# Antibody Fv swaps against a Caldicellulosiruptor cupin

The target is the Cupin 2 conserved barrel domain protein from Caldicellulosiruptor.

Target sequence, possibly a single domain: MPKRNIKEEPVMFGDPGFSSWGIAYYKKGQKNIVERHTHDCDEYYFVLEGKLKVTSEDKEYILEKGDMLWTKMGDFHEIVEALEDTTMFWLEGPLMGKRRKGHQYEL

Starting Fv, numbered sequentially along each chain: VH: EVQLVESGGGLVQPGGSLRLSCAASGFTLGEWFMSWVRQAPGKGLEWVSVILPSGSTSYADSVKGRFTISRHNSKNTLYLQMNSLRAEDTAVYYCARGLYKLDVWGQGTTVTVSS VL: DIVMTQSPSFLSASVGDRVTITCRASQGINRYSVAWYQQKPGKAPKLLIYAGSRLQSGVPSRFSGSGSGTEFTLTISSLQPEDFATYYCQQVDDDYRSTFGQGTKLEIK

Predicted complex (target, then binder):
Amino acid sequence: MPKRNIKEEPVMFGDPGFSSWGIAYYKKGQKNIVERHTHDCDEYYFVLEGKLKVTSEDKEYILEKGDMLWTKMGDFHEIVEALEDTTMFWLEGPLMGKRRKGHQYEL
Amino acid sequence: EVQLVESGGGLVQPGGSLRLSCAASGFTLGEWFMSWVRQAPGKGLEWVSVILPSGSTSYADSVKGRFTISRHNSKNTLYLQMNSLRAEDTAVYYCARGLYKLDVWGQGTTVTVSS
Amino acid sequence: DIVMTQSPSFLSASVGDRVTITCRASQGINRYSVAWYQQKPGKAPKLLIYAGSRLQSGVPSRFSGSGSGTEFTLTISSLQPEDFATYYCQQVDDDYRSTFGQGTKLEIK
């Protein structure tokens, strides 16, 4: 069960509309963090702290605190390098009514 | 407006060399995958090479070892150095933005390899 | 290299026809690496479909792409006069290498 801060109004974590989510931490200088891949769903990256180099749709992006990247279904994307110690929250959208694992590293 | 303009084509003898340029405007070239694609007279499209933002490159087998893709980011310009040219390299050469999605194309520059 | 073989190589059709062009890969490929292009004589190619089935901005909705494994199709649901052109499929492999199909020339009947 996710931890909550009981001094604030309850935040609803109960989903709907997303198939999975997580939080990742990368150390400054870490490279080849997530190999080039694609999904059968949309994916969203939110950089909570730090600076992250990614590619999406044939373009390189530098994501800093407060930035979001939307990787559309079928987009080949890659997390290339953490330019600073980075904390990233990510979400995956619906699998268009289908059930499968989100990330696929085998084709 | 996003544009790509190729230049540097011409007539060259077999075994010769030529350098093509592609000037980009309306976007930062160094942030994108950038490709060269060629088309021989009356023939189909042939992908030639790509350069990634990282500087990593990839080549079609037909040109590997003879052609070198490069860029100059402050000039916003892509290059194709073509060495040891052969008659079968005769084509219109396009630069194109991307690899999986070639969404912007120049109008091409013609290379003719003939004695 | 992965060979993309288009069929038919030539196609004659009338305005209003439904047209299907097929591209077959020499081995199974990721369907999201497939794109389709239109080229008119004397012009640079134009992107129609990318990521297998996603319509490029500004391309009419009569164009659609589908397929998986080794077989991919471009469909024009109701052929228009401006659709007479040559069409190419493209794939990208895991090593950032790409190949095009040989092309399909679509002519007016």

All structures and binding changes here are computational predictions, and none has been confirmed by measurement.

## Heavy L99T + light Y32V

Heavy L99 makes a backbone hydrogen bond to target D58. Light Y32 lies against target T38, D40, M73, G74 and F76 and hydrogen-bonds to D40. The candidate is predicted to bind far more weakly than the starting Fv, the first parent sequence. No reliable bound structure emerges. Valine may be too small to cover the tyrosine's patch, though either swap could be responsible.

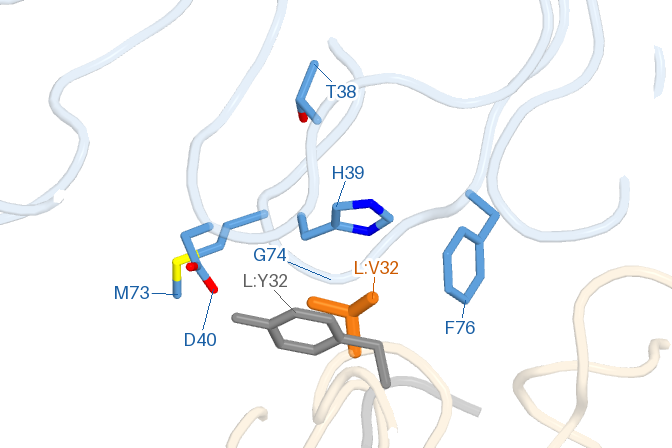
Light Y32V near target T38, D40, M73, G74 and F76, with the old side chain gray, the new one orange and target residues blue. These views use one predicted model apiece and draw its polar contacts as dashes; the text follows the consensus of the predictions, so the two can differ.

## Heavy Y100E + light D94V

Heavy Y100 rests against target R36, D58 and F76, hydrogen-bonding to R36 and, through its backbone, to D58. Light D94 holds R36 by a salt bridge and a backbone hydrogen bond. The candidate scores level with the parent sequence and is not kept. Heavy E100 retains the packing and forms a salt bridge with R36, while light V94 only grazes it. One charge pair may simply replace the other.

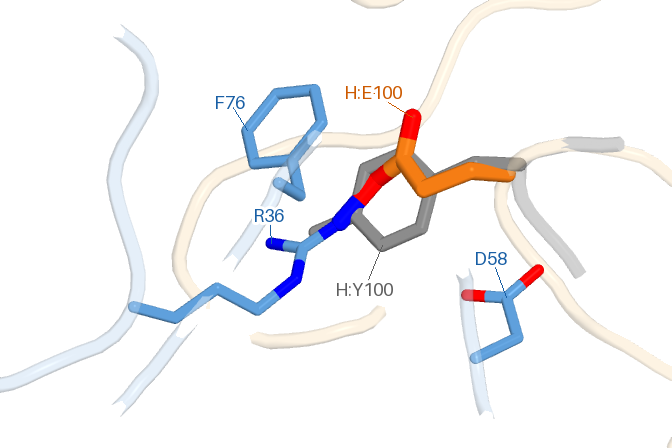
Heavy Y100E with target R36, D58 and F76.

## Heavy E31W + heavy Y100F + light D93W

Heavy E31 forms a salt bridge with target K59 and a backbone hydrogen bond with E60. Heavy Y100 hydrogen-bonds to target R36, which light D93 only brushes. Together the swaps are predicted to weaken binding sharply. The complex cannot be modelled with confidence, so the cost of the bulky tryptophans cannot be separated from that of the missing hydroxyl.

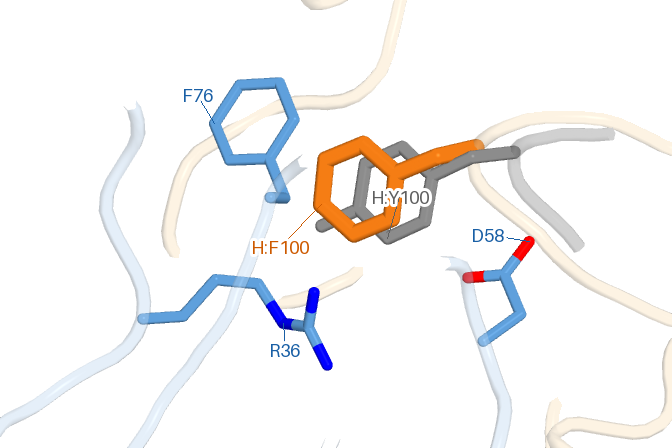
Heavy Y100F with target R36, D58 and F76.

## Light N30T + light S33E + light Y96L

Light N30 touches target F76 and L107, light S33 touches F76, and light Y96 lies against R36 and hydrogen-bonds to R36 and E78. Predicted binding is essentially unchanged, and the parent sequence stands. Light T30 hardly reaches F76, E33 still packs there, and L96 meets R36 without hydrogen bonds. The lost contacts may be minor, or the swaps may offset one another.

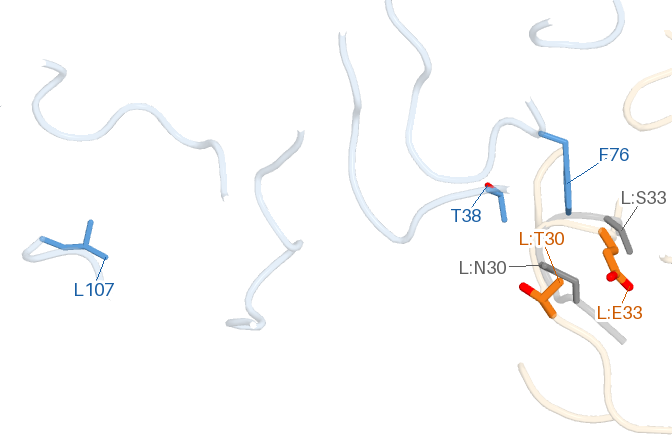
Light N30T and S33E near target T38, F76 and L107.

## Heavy W32L

Heavy W32, in CDR-H1, lies against target K59. This single swap brings a large predicted loss, with no dependable docking arrangement. The broad indole probably supports the lysine's aliphatic stem, or the shape of its own loop, in a way leucine cannot.

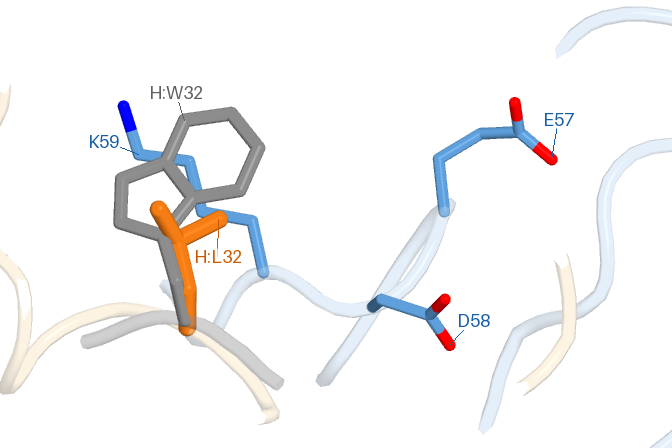
Heavy W32L with target E57, D58 and K59.

## Heavy E31A + light Y32F

Heavy E31 pairs with target K59, and light Y32 covers the patch around target M73 while hydrogen-bonding to D40. The candidate scores about the same as the parent sequence and is set aside. Heavy A31 keeps the backbone bond to E60, and light F32 keeps the packing except at D40. The salt bridge and the hydroxyl both appear dispensable.

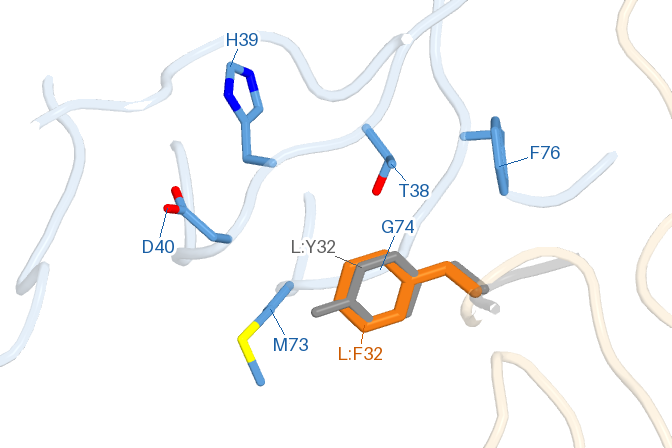
Light Y32F with target T38, D40, M73, G74 and F76.

## Heavy S54Y

Heavy S54, in CDR-H2, has no persistent contact with the target. Tyrosine leaves predicted binding about where it was and is not adopted. It does reach target E78 and V80, hydrogen-bonding to E78, but stripping water from that carboxylate may cancel the benefit.

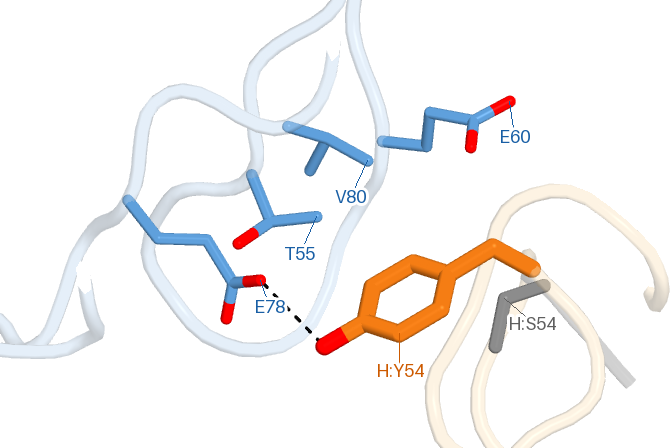
Heavy S54Y near target T55, E60, E78 and V80.

## Light D93E + light D94H

In CDR-L3, light D93 skims target R36, and light D94 engages it through both charge and backbone. The pair is predicted to strengthen binding and becomes the parent sequence. Light E93 remains marginal, while H94 keeps the backbone hydrogen bond and gives up the salt bridge. The contacts do not explain the gain, and neither swap can be credited alone.

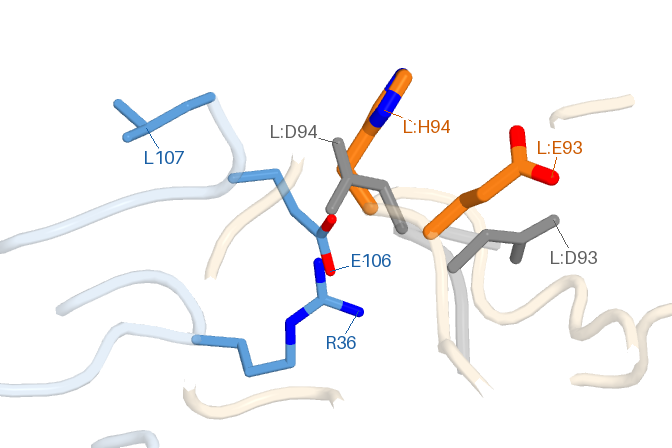
Light D93E and D94H near target R36, E106 and L107.

## Heavy Y100F + light Y32K + light R54Y

Heavy Y100 hydrogen-bonds to target R36, and light Y32 spans target T38, D40, M73, G74 and F76. Light R54 lies along target K72 and hydrogen-bonds to the M73 backbone. The candidate scores far below the parent sequence and yields no trustworthy complex. A charged lysine plausibly suits the methionine and phenylalanine poorly, but the other swaps may contribute.

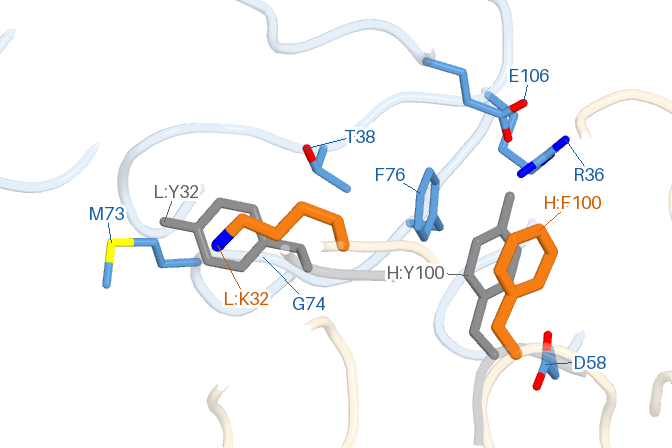
Light Y32K and heavy Y100F near target R36, T38, D58, M73, G74 and F76.

## Light H94W

Light H94 makes a backbone hydrogen bond to target R36. Tryptophan is predicted to diminish binding, so histidine stays. The bond survives and the indole adds packing against target E106, so the contacts offer no clear cause. The larger ring may be awkward to accommodate.

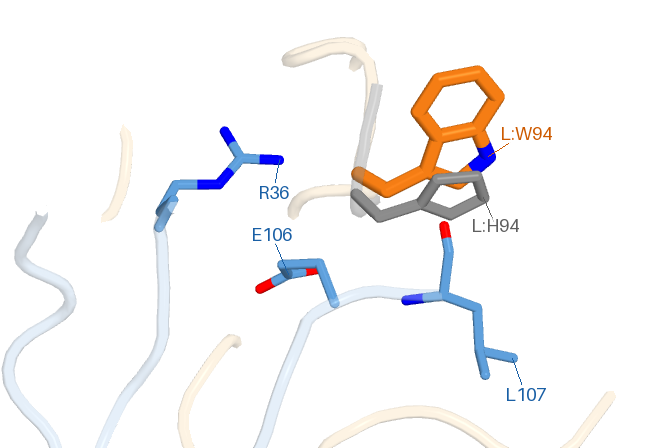
Light H94W near target R36, E106 and L107.

## Heavy Y100F + light G28A + light R54K

Heavy Y100 hydrogen-bonds to target R36, light G28 grazes target L107, and light R54 contacts target K72 and M73. The result is a predicted loss. Heavy F100 packs as before but cannot hydrogen-bond to R36, and light A28 makes no lasting contact. Light K54 keeps the M73 bond and trades K72 packing for a salt bridge with D75. Losing a polar partner for R36 may matter, though no swap is isolated.

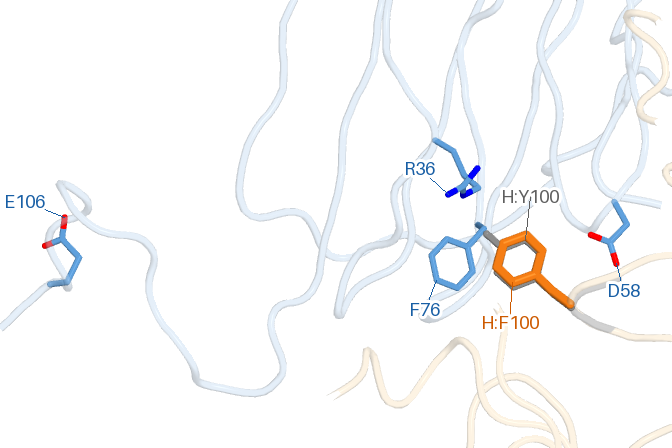
Heavy Y100F with target R36, D58, F76 and E106.

## Heavy P53K + heavy Y100H + light Y32N

Heavy P53 rests on target E60, while heavy Y100 and light Y32 both touch target F76 and nearby residues. The candidate is predicted to bind much more weakly, and its placement on the target is uncertain. Replacing both tyrosines may strip packing from F76, and removing proline may loosen CDR-H2.

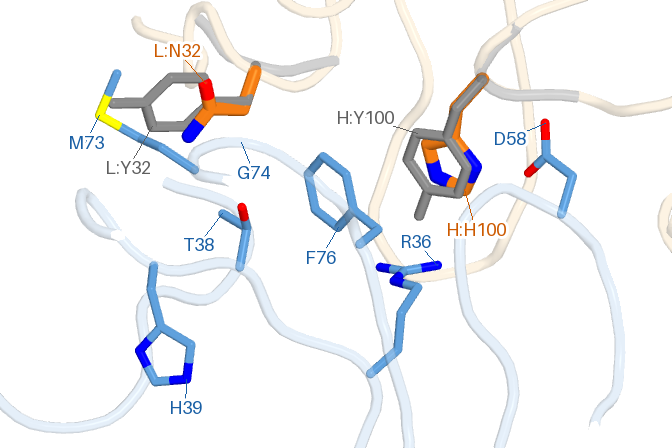
Light Y32N and heavy Y100H, laid onto the parent's pose, near target R36, T38, D58, M73, G74 and F76.

## Heavy Y100N + light V92N + light H94D

Heavy Y100 contacts target R36, D58 and F76, light V92 has no stable target contact, and light H94 bonds to R36 through its backbone. There is no clear predicted change, and the parent sequence is retained. Heavy N100 keeps F76 and the backbone bond to D58 but leaves R36, as does light D94. Light N92 now hydrogen-bonds to R36, possibly compensating.

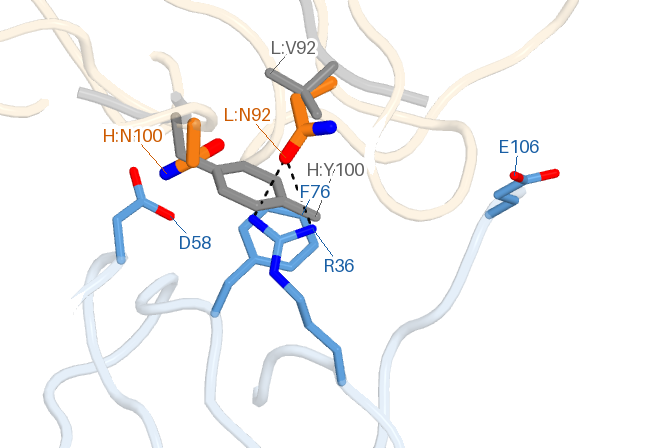
Heavy Y100N and light V92N near target R36, D58, F76 and E106.

## Light Y32G

Light Y32 lies across target T38, D40, M73, G74 and F76. Removing its side chain is predicted to weaken binding. Glycine scarcely meets G74 and F76, and new contacts elsewhere do not make up the difference. Together with the tolerated phenylalanine, this suggests that the ring is what counts.

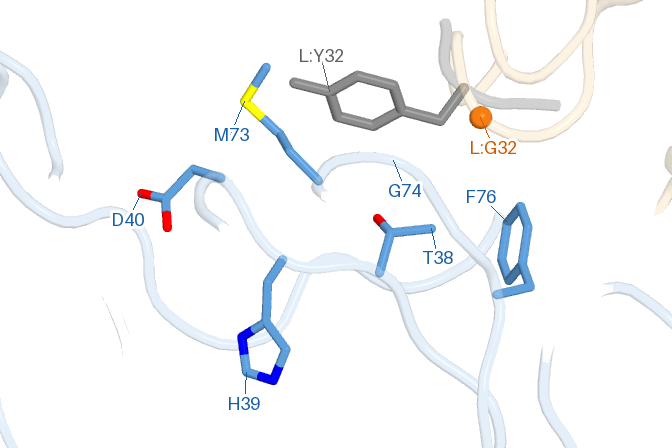
Light Y32G with target T38, D40, M73, G74 and F76.

## Heavy G30S + heavy F33Y + light R54Q

Heavy G30 makes no regular target contact. Heavy F33 packs against target D58 and shares a backbone hydrogen bond with it, and light R54 touches target K72 and M73. The combination is predicted to boost binding and is carried forward as the parent sequence. Heavy S30 stays off the target, heavy Y33 keeps the D58 contacts, and light Q54 keeps the M73 backbone bond. Removing a positive charge beside K72 may ease repulsion, but the individual contributions are unresolved.

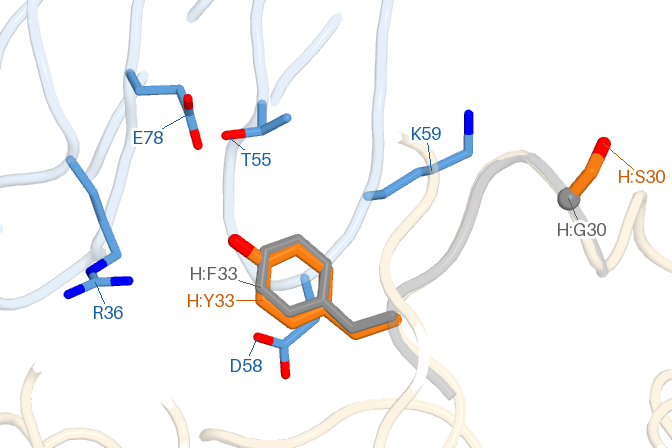
Heavy F33Y and G30S near target R36, T55, D58, K59 and E78.

## Heavy Y33N + light Y96F

Heavy Y33 sits against target D58, and light Y96 both packs against and hydrogen-bonds to target R36. The candidate scores below the parent sequence. Heavy N33 adds a hydrogen bond to D58, while light F96 loses the one to R36. Since leucine at light 96 was tolerated alongside other swaps, the missing ring at heavy 33 is the likelier, though unproven, cause.

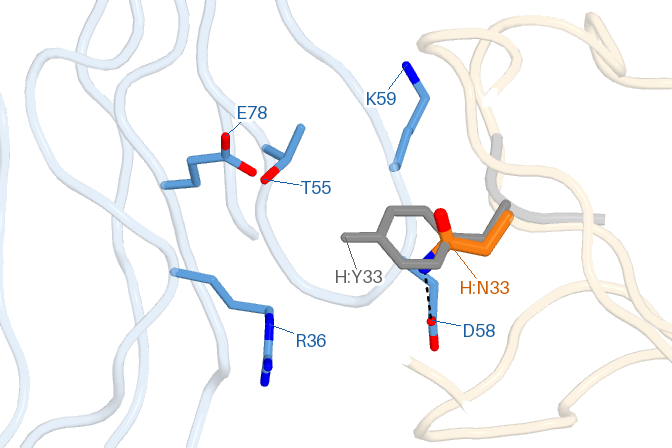
Heavy Y33N near target R36, T55, D58, K59 and E78.

## Heavy G98D

Heavy G98, in CDR-H3, only just reaches target D58. Aspartate is predicted to diminish binding severely, leaving no credible bound model. It probably crowds the neighbouring backbone bonds to D58 and sets one negative charge against another.

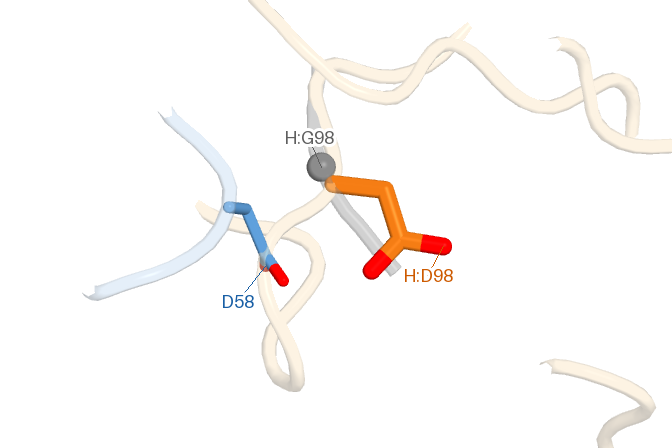
Heavy G98D, laid onto the parent's pose, with target D58.

## Light Y50W

Light Y50, a framework residue, makes glancing contact with target E57. The tryptophan candidate is predicted to bind more tightly and becomes the parent sequence. Its indole packs against target E57, K72 and D75, and heavy K101 gains packing against E57. The larger ring likely fills space that tyrosine leaves open.

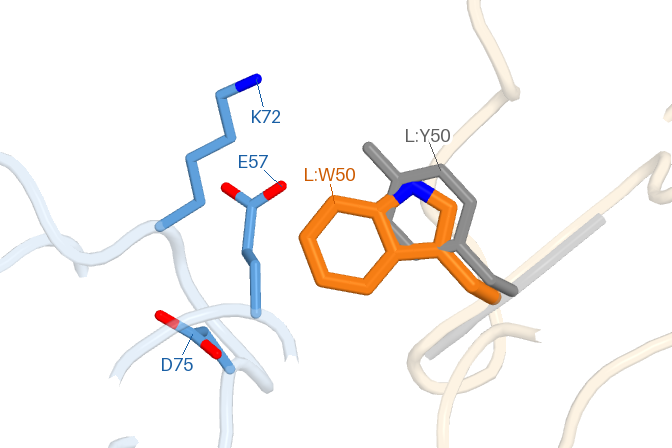
Light Y50W with target E57, K72 and D75.

## The resulting design

The best design carries heavy G30S + F33Y and light Y50W + R54Q + D93E + D94H. It is predicted to bind far more tightly than the starting Fv, with moderate confidence in the modelled interface.

Final sequence: VH: EVQLVESGGGLVQPGGSLRLSCAASGFTLSEWYMSWVRQAPGKGLEWVSVILPSGSTSYADSVKGRFTISRHNSKNTLYLQMNSLRAEDTAVYYCARGLYKLDVWGQGTTVTVSS VL: DIVMTQSPSFLSASVGDRVTITCRASQGINRYSVAWYQQKPGKAPKLLIWAGSQLQSGVPSRFSGSGSGTEFTLTISSLQPEDFATYYCQQVEHDYRSTFGQGTKLEIK

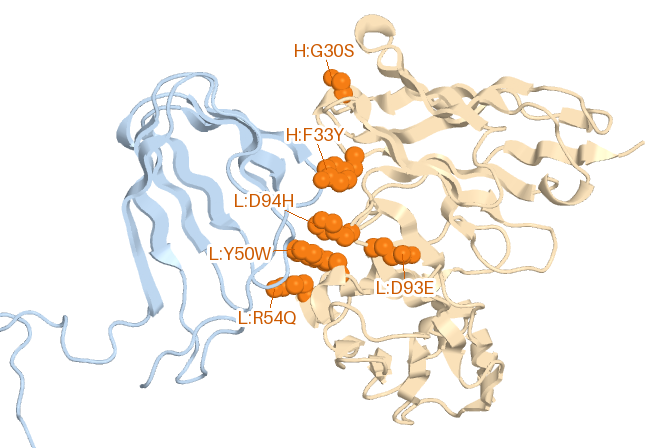
The final complex, with the target pale blue, the binder pale orange and side chains that differ from the start as orange spheres.

## What the target wants from a binder

The predictions favor backbone hydrogen bonds to target D58 from heavy 33 and 99–101, with lysine at heavy 101 pairing with target E57. Around this core they favor aromatic side chains: heavy W32 against target K59, heavy Y33 against D58, tyrosine or phenylalanine at light 32 over M73, G74 and F76, and light W50 against E57, K72 and D75.

Target R36 appears to want polar partners, supplied here by heavy Y100, light H94 and light Y96, though their arrangement can vary. Neutral glutamine at light 54, beside target K72, and glutamate at light 93 are favored only as parts of combinations.

The predictions argue against aspartate in place of heavy G98, leucine at heavy 32, non-aromatic residues at light 32 and tryptophan at light 94. Heavy Y100F also appears only in predicted losses, although always with other swaps. Extra contacts alone, as at heavy 54, do not ensure a predicted gain.